The target is the histidine-phosphotransfer domain of an HPT domain-containing protein from Dikarya.

Target sequence: MTEEKRQNLQKSGLVEWSVFSELIAMDEDEEGFSKSLFQTFVDQFIETFKEIDDNIKEKNLDKLSSLGHYLKGSAAALGLIKISSQCERIQNYGHKNNFDNFELKKEEDKKLKDTDDDFWIKLIEDALENARDGFEKSKSALNDYFDDEL

Starting minibinder sequence: SKEEVHRLFQEMMKEFFKGLWELFEEADEEEDEDDEEDEEEDDKEAQKEFLKMLRELAQELKEMR

Here is the predicted structure of the unmutated complex.
Amino acid sequence: MTEEKRQNLQKSGLVEWSVFSELIAMDEDEEGFSKSLFQTFVDQFIETFKEIDDNIKEKNLDKLSSLGHYLKGSAAALGLIKISSQCERIQNYGHKNNFDNFELKKEEDKKLKDTDDDFWIKLIEDALENARDGFEKSKSALNDYFDDEL
Amino acid sequence: SKEEVHRLFQEMMKEFFKGLWELFEEADEEEDEDDEEDEEEDDKEAQKEFLKMLRELAQELKEMR
Repeated sequence: MTEEKRQNLQKSGLVEWSVFSELIAMDEDEEGFSKSLFQTFVDQFIETFKEIDDNIKEKNLDKLSSLGHYLKGSAAALGLIKISSQCERIQNYGHKNNFDNFELKKEEDKKLKDTDDDFWIKLIEDALENARDGFEKSKSALNDYFDDEL
Repeated sequence: SKEEVHRLFQEMMKEFFKGLWELFEEADEEEDEDDEEDEEEDDKEAQKEFLKMLRELAQELKEMR
């Protein structure tokens, strides 16, 4: 059962396995240590996500970049690659850098130019939606792995 | 107690992530144009240092038992 759960998470592509396995190994020294790390991240992600929503409404691109940078670093430190990659998008778009040349999909949004803050906000909204999806998937996979609710 | 250690750990991790935030905020304000290629290696080294620190913390908590 534990081997099956381990393989399921490893194959999911949601975690950087070299990092995740290091964190789990620390449980040999302190029972529940790795789970506490992920619980802390889950709590912080939820709080920071609310702050991102607020700054989208305020169109504060500089603050959005800083918040994206924070979540990128925190997620990467715990090996949560799906979340970290989307937070990197938020970081860059908040500095008005379309580093990945992402194209807005909706016809009504294609009128926006990169000199308009709404262009960057729309890119951030896409990244945020993907980050939320990655968060829910990662949380679900971790709940399955830990056999508990984070 | 084990419950109190767990809660103290959570508070410590929250302060740690907050400290990472402050470090990243300071780096963004410097606006360095120099070594873009070195950034990836610095991130990996920072992650290794983070994991090492966590391992030491777990061992210290074990010794406090």

All structures and binding effects described here are computed predictions rather than experimental observations.

Is the mutant with D to N at position 28 and L to M at position 61 predicted to bind more strongly than the starting binder, our initial reference?

Result: No, about equally. In the reference, binder D28 hydrogen-bonds to target H69, and binder L61 rests against target E30 and F33. The mutant cannot be placed reliably, so whether these contacts survive is unknown.

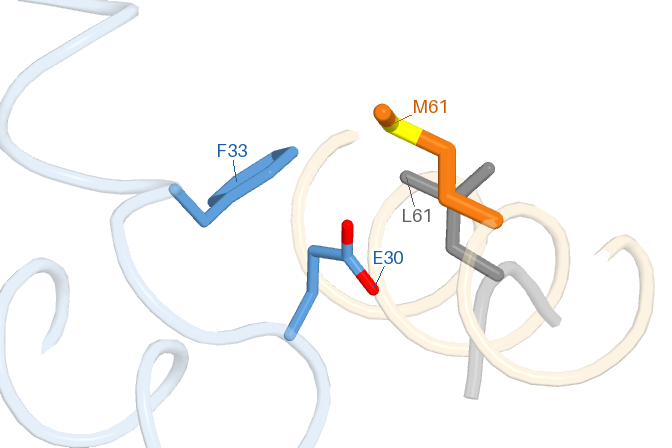
L to M at position 61, with the old side chain gray, the new one orange, and target E30 and F33 blue. Throughout, dashed lines are the polar contacts of just the one model drawn; the text goes by what most predictions agree on, which may be fewer bonds.

Weaker or stronger: the binder with R to P at position 55?

Result: Weaker, by prediction. Binder R55, in helix 2, forms a salt bridge with target E22 and lies against M26. The mutant's placement is uncertain, but proline cannot supply that charge and probably disturbs the helix.

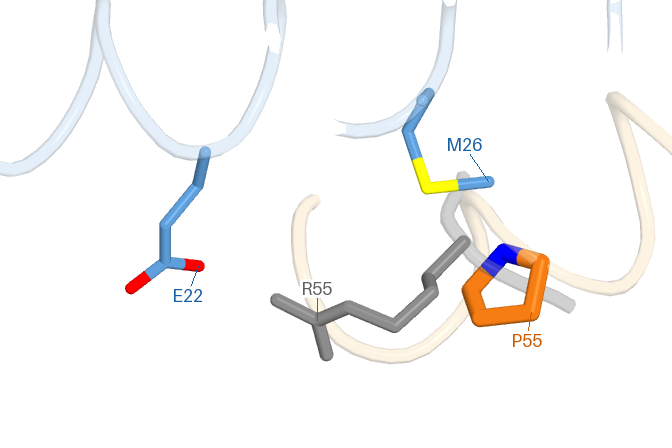
R to P at position 55, near target E22 and M26.

Does Q to M at position 47 compromise binding relative to the reference?

Result: Yes, it is predicted to. Binder Q47, in helix 2, only grazes target V19, A76 and A77. These faint contacts do not explain the loss, and the mutant has no dependable bound model.

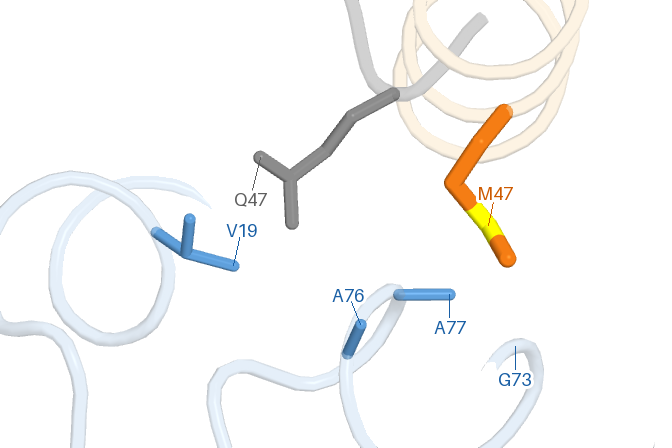
Q to M at position 47, overlaid on the reference pose, with target V19, G73, A76 and A77.

What happens to binding with A to Y at position 58?

Result: It likely goes down. Binder A58 presents just a methyl group to target F33. A tyrosine ring may be too bulky here, though the mutant's geometry is unresolved.

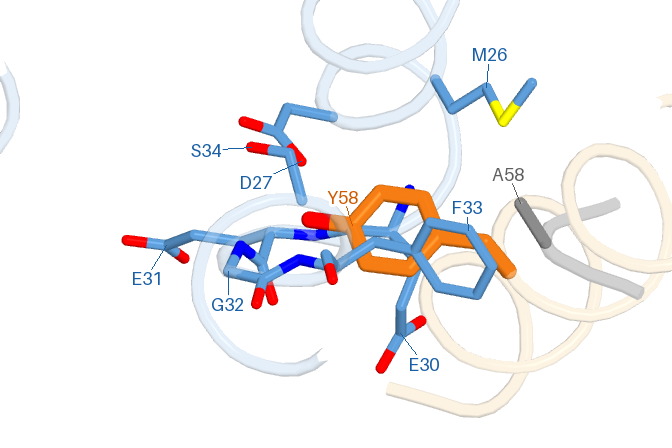
A to Y at position 58, overlaid on the reference pose, near target M26, E30 and F33.

Is the mutant with F to W at position 24 and E to N at position 25 a stronger binder than the reference?

Result: No, it is computed to be equivalent. In helix 1, binder F24 skims target G73, and binder E25 skims target S66. The new W24 settles against G73, while N25 touches target Y70 and hydrogen-bonds to its backbone and to S74. These added contacts bring no clear benefit, so neither mutation is kept.

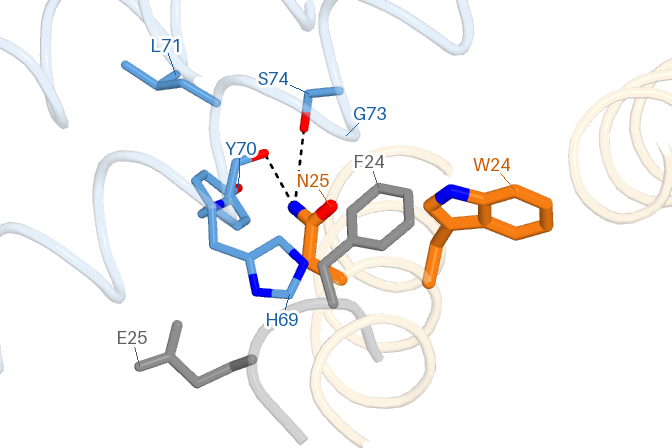
F to W at position 24 and E to N at position 25, with the old binder overlaid on the new pose, near target Y70, G73 and S74.

Weaker or stronger: the binder with L to P at position 54 and K to M at position 62?

Result: Predicted to be weaker. Binder L54 sits among the hydrophobic target residues M26, F33 and L37, and binder K62 meets target D29. Proline in helix 2 is a plausible cause, but the mutations are not separated and no reliable complex emerges.

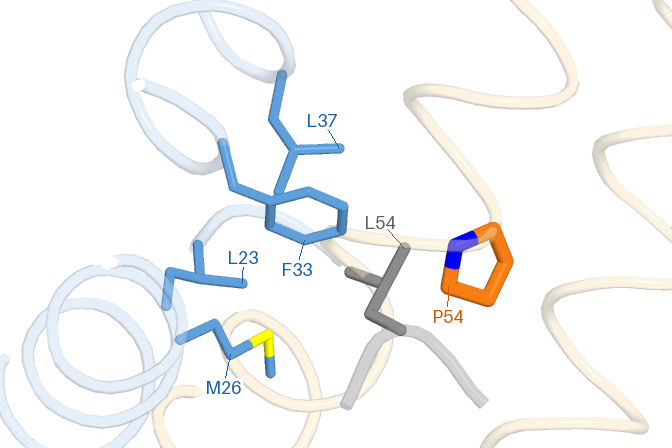
L to P at position 54, overlaid on the reference pose, with target L23, M26, F33 and L37.

Does M to H at position 13 compromise binding?

Result: No, predicted binding matches the reference. Binder M13, in helix 1, contacts target L37 and T40, whereas the more polar histidine touches S36. The position seems to tolerate this exchange, and the reference stays.

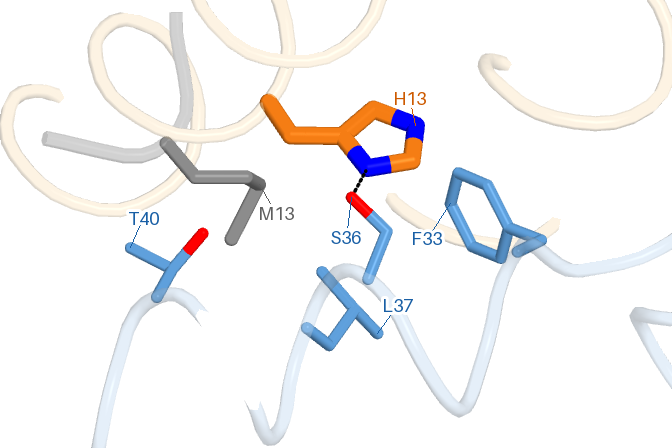
M to H at position 13, with target F33, S36, L37 and T40.

What happens to binding with K to W at position 18?

Result: It likely stays put. Both side chains only brush target Y70, so the large ring finds little to cover. Binder F17 loses contact with target T40 and Q44 at no evident cost. The mutation is not kept.

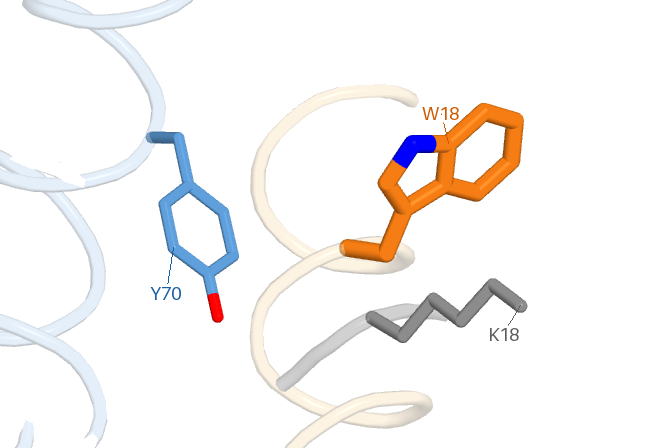
K to W at position 18, beside target Y70.

Does Q to M at position 59 make a stronger binder than the reference?

Result: No, the prediction is about level, and the reference stands. Binder Q59, in helix 2, touches target D29. That contact may matter little, although the methionine's placement is uncertain.

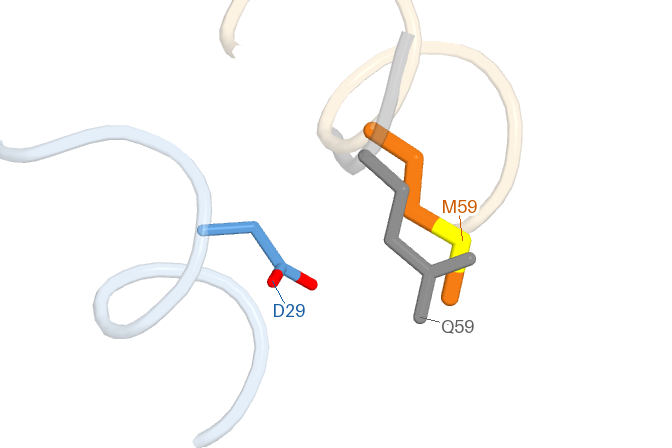
Q to M at position 59, beside target D29.

Weaker or stronger: the binder with M to L at position 13 and Q to E at position 47?

Result: Stronger in the prediction, and this mutant becomes the reference. Binder L13 keeps methionine's contacts with target L37 and T40 and adds S36. Binder E47 rests on target A77, which glutamine only grazes. Elsewhere, binder W21, F24 and D28 gain contacts with target K63, Y70 and S66, respectively, while binder Q59 and L61 part from target D29 and F33. Leucine may fit its patch more snugly, but neither mutation can be credited alone.

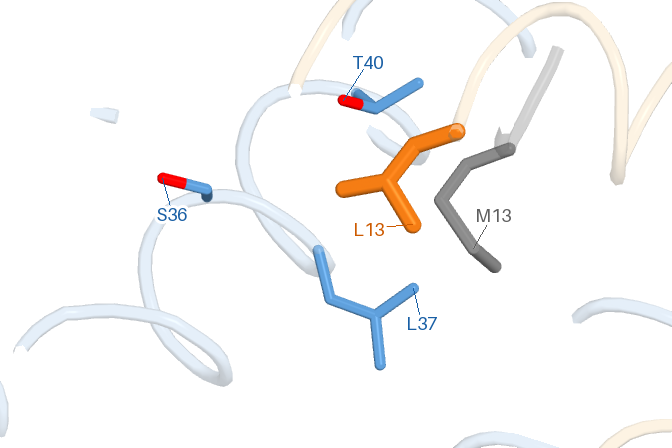
M to L at position 13, with target S36, L37 and T40.

Does L to Y at position 54 compromise binding relative to this reference?

Result: Yes, predicted binding falls sharply. Leucine nestles against target M26, F33 and L37. No trustworthy model of the mutant complex emerges, but tyrosine plausibly crowds this patch and brings a hydroxyl into nonpolar surroundings.

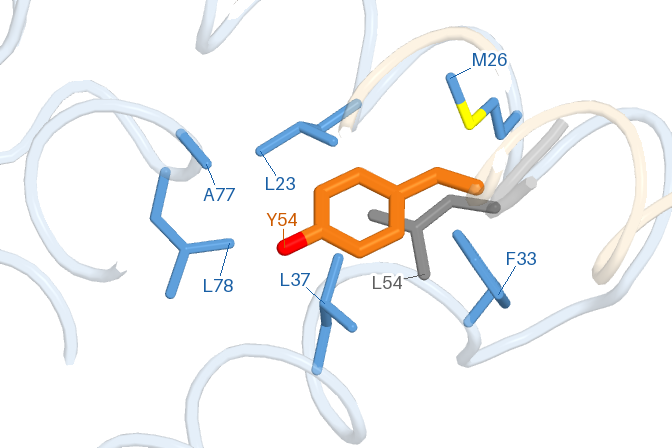
L to Y at position 54, among target L23, M26, F33 and L37.

What happens to binding with F to M at position 50?

Result: It likely holds steady, and the reference is retained. Both side chains contact target A77, suggesting that a ring is unnecessary. Binder E47 shifts from target A77 to A76, and binder L20 and L61 pick up target Y70 and F33, respectively.

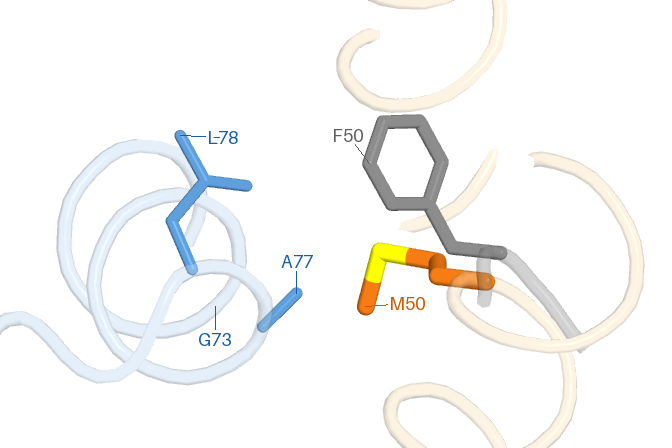
F to M at position 50, with target G73, A77 and L78.

Is the mutant with W to L at position 21 a stronger binder than the reference?

Result: No, it is modelled as equivalent and is not kept. Binder W21, in helix 1, spreads across target K63, S66, L67 and Y70, whereas leucine reaches only Y70. Either the ring's wider coverage adds little, or new contacts from binder L20, D28 and L61 compensate.

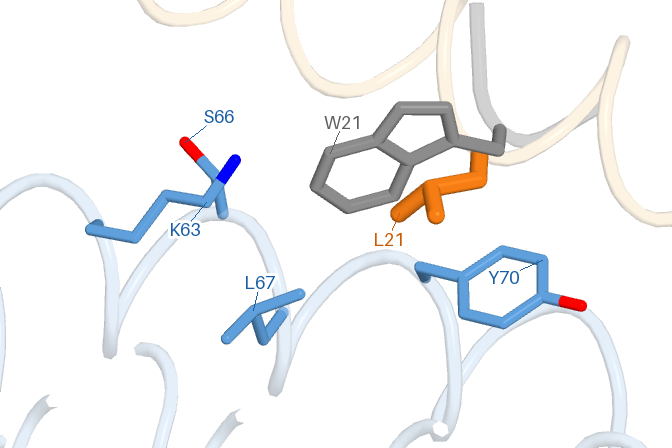
W to L at position 21, with target K63, S66, L67 and Y70.

Weaker or stronger: the binder with E to I at position 47?

Result: Computed to be stronger, making it the new reference. Isoleucine contacts target A77, as glutamate does, while binder W21 and L51 lose touch with target K63 and L23, respectively. A nonpolar side chain probably suits alanine's methyl group better than a carboxylate does. Since methionine here is predicted to weaken the starting binder, isoleucine's compact, branched shape may also matter.

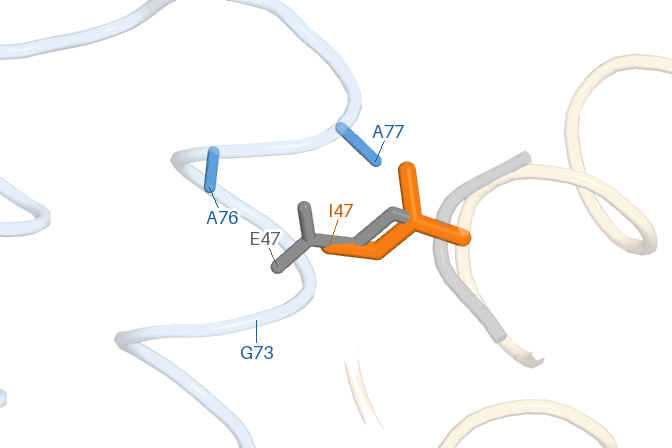
E to I at position 47, with target G73, A76 and A77.

Does A to K at position 58 compromise binding?

Result: Yes, severely, according to the prediction. Binder A58 lies against target F33, and the mutant cannot be positioned with confidence. With tyrosine and lysine both unfavorable despite their different chemistry, lack of room is a reasonable inference.

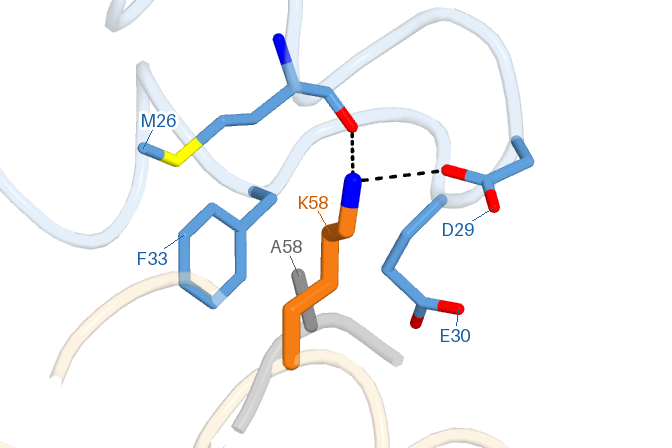
A to K at position 58, with target M26, D29, E30 and F33.

What happens to binding with F to Y at position 24 and D to Q at position 28?

Result: It likely drops a long way. Binder F24 covers target H69, Y70 and G73, and binder D28 hydrogen-bonds to that same histidine. The added hydroxyl or the longer, neutral glutamine could upset this fit, but the mutant's contacts are uncertain and the two effects cannot be separated.

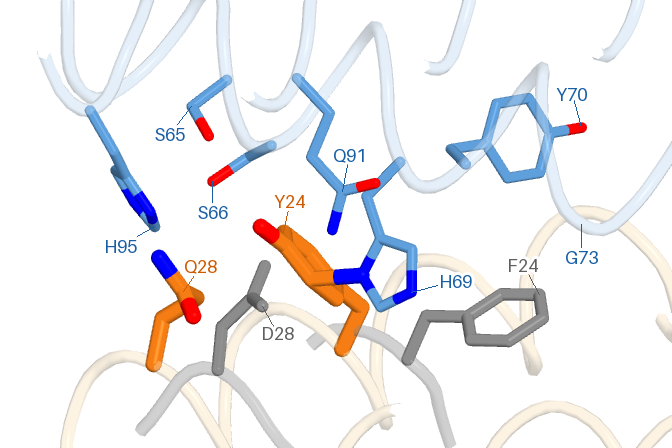
F to Y at position 24 and D to Q at position 28, near target H69, Y70 and G73.

Is the mutant with W to R at position 21 a stronger binder than the reference?

Result: Yes, it is predicted to be far stronger and becomes the reference. Tryptophan lies against target S66, L67 and Y70. Arginine keeps the Y70 contact and adds a salt bridge to target E51, despite approaching the like charge of K63. Binder E25 now pairs with that lysine and touches target S66, while binder D28 hydrogen-bonds to target S65. Because leucine at position 21 makes little difference, charge pairing is a plausible source of the gain.

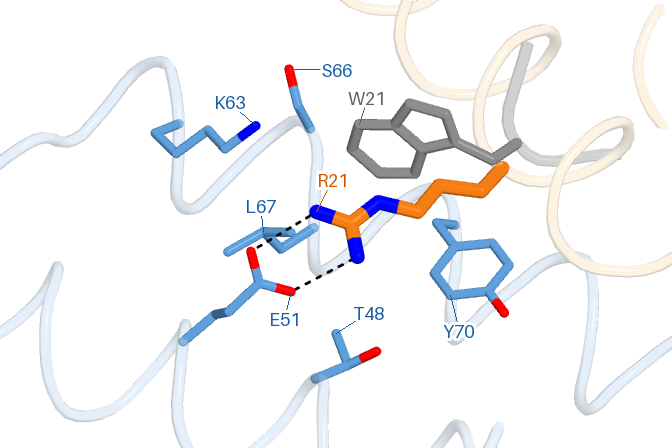
W to R at position 21, near target E51, K63, S66 and Y70.

The best design overall, predicted to bind far better than the start, carries M to L at position 13, W to R at position 21 and, by way of glutamate, Q to I at position 47.

Final sequence: SKEEVHRLFQEMLKEFFKGLRELFEEADEEEDEDDEEDEEEDDKEAIKEFLKMLRELAQELKEMR

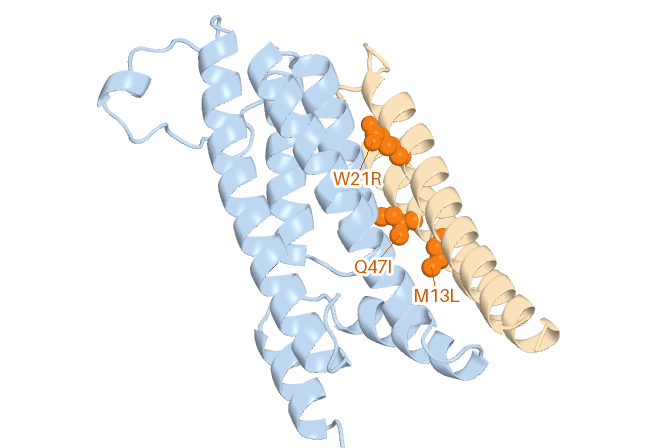
The final complex, with the target pale blue, the binder pale orange and side chains that differ from the start as orange spheres.

Against this target, the predictions favor a hydrophobic center bordered by matched polar groups. Binder F9, L13, F17, L54, L57, A58 and L61 cover the surface around target F33 and L37, and binder F24 lies over target H69, Y70 and G73. Beside target A77, isoleucine is preferred at binder position 47, while phenylalanine and methionine serve about equally at 50.

Around that center, the models favor arginine at binder position 21, reaching target E51. Binder E25, D43, R55, K62 and R65 form salt bridges with target K63, K72, E22, D29 and E30, respectively, and binder D28 hydrogen-bonds to target S65, H69, Q91 and H95, though most of these links are not tested individually.

The predictions argue against proline in helix 2, large side chains at 58, tyrosine at 54, methionine at 47, and tyrosine at 24 combined with glutamine at 28.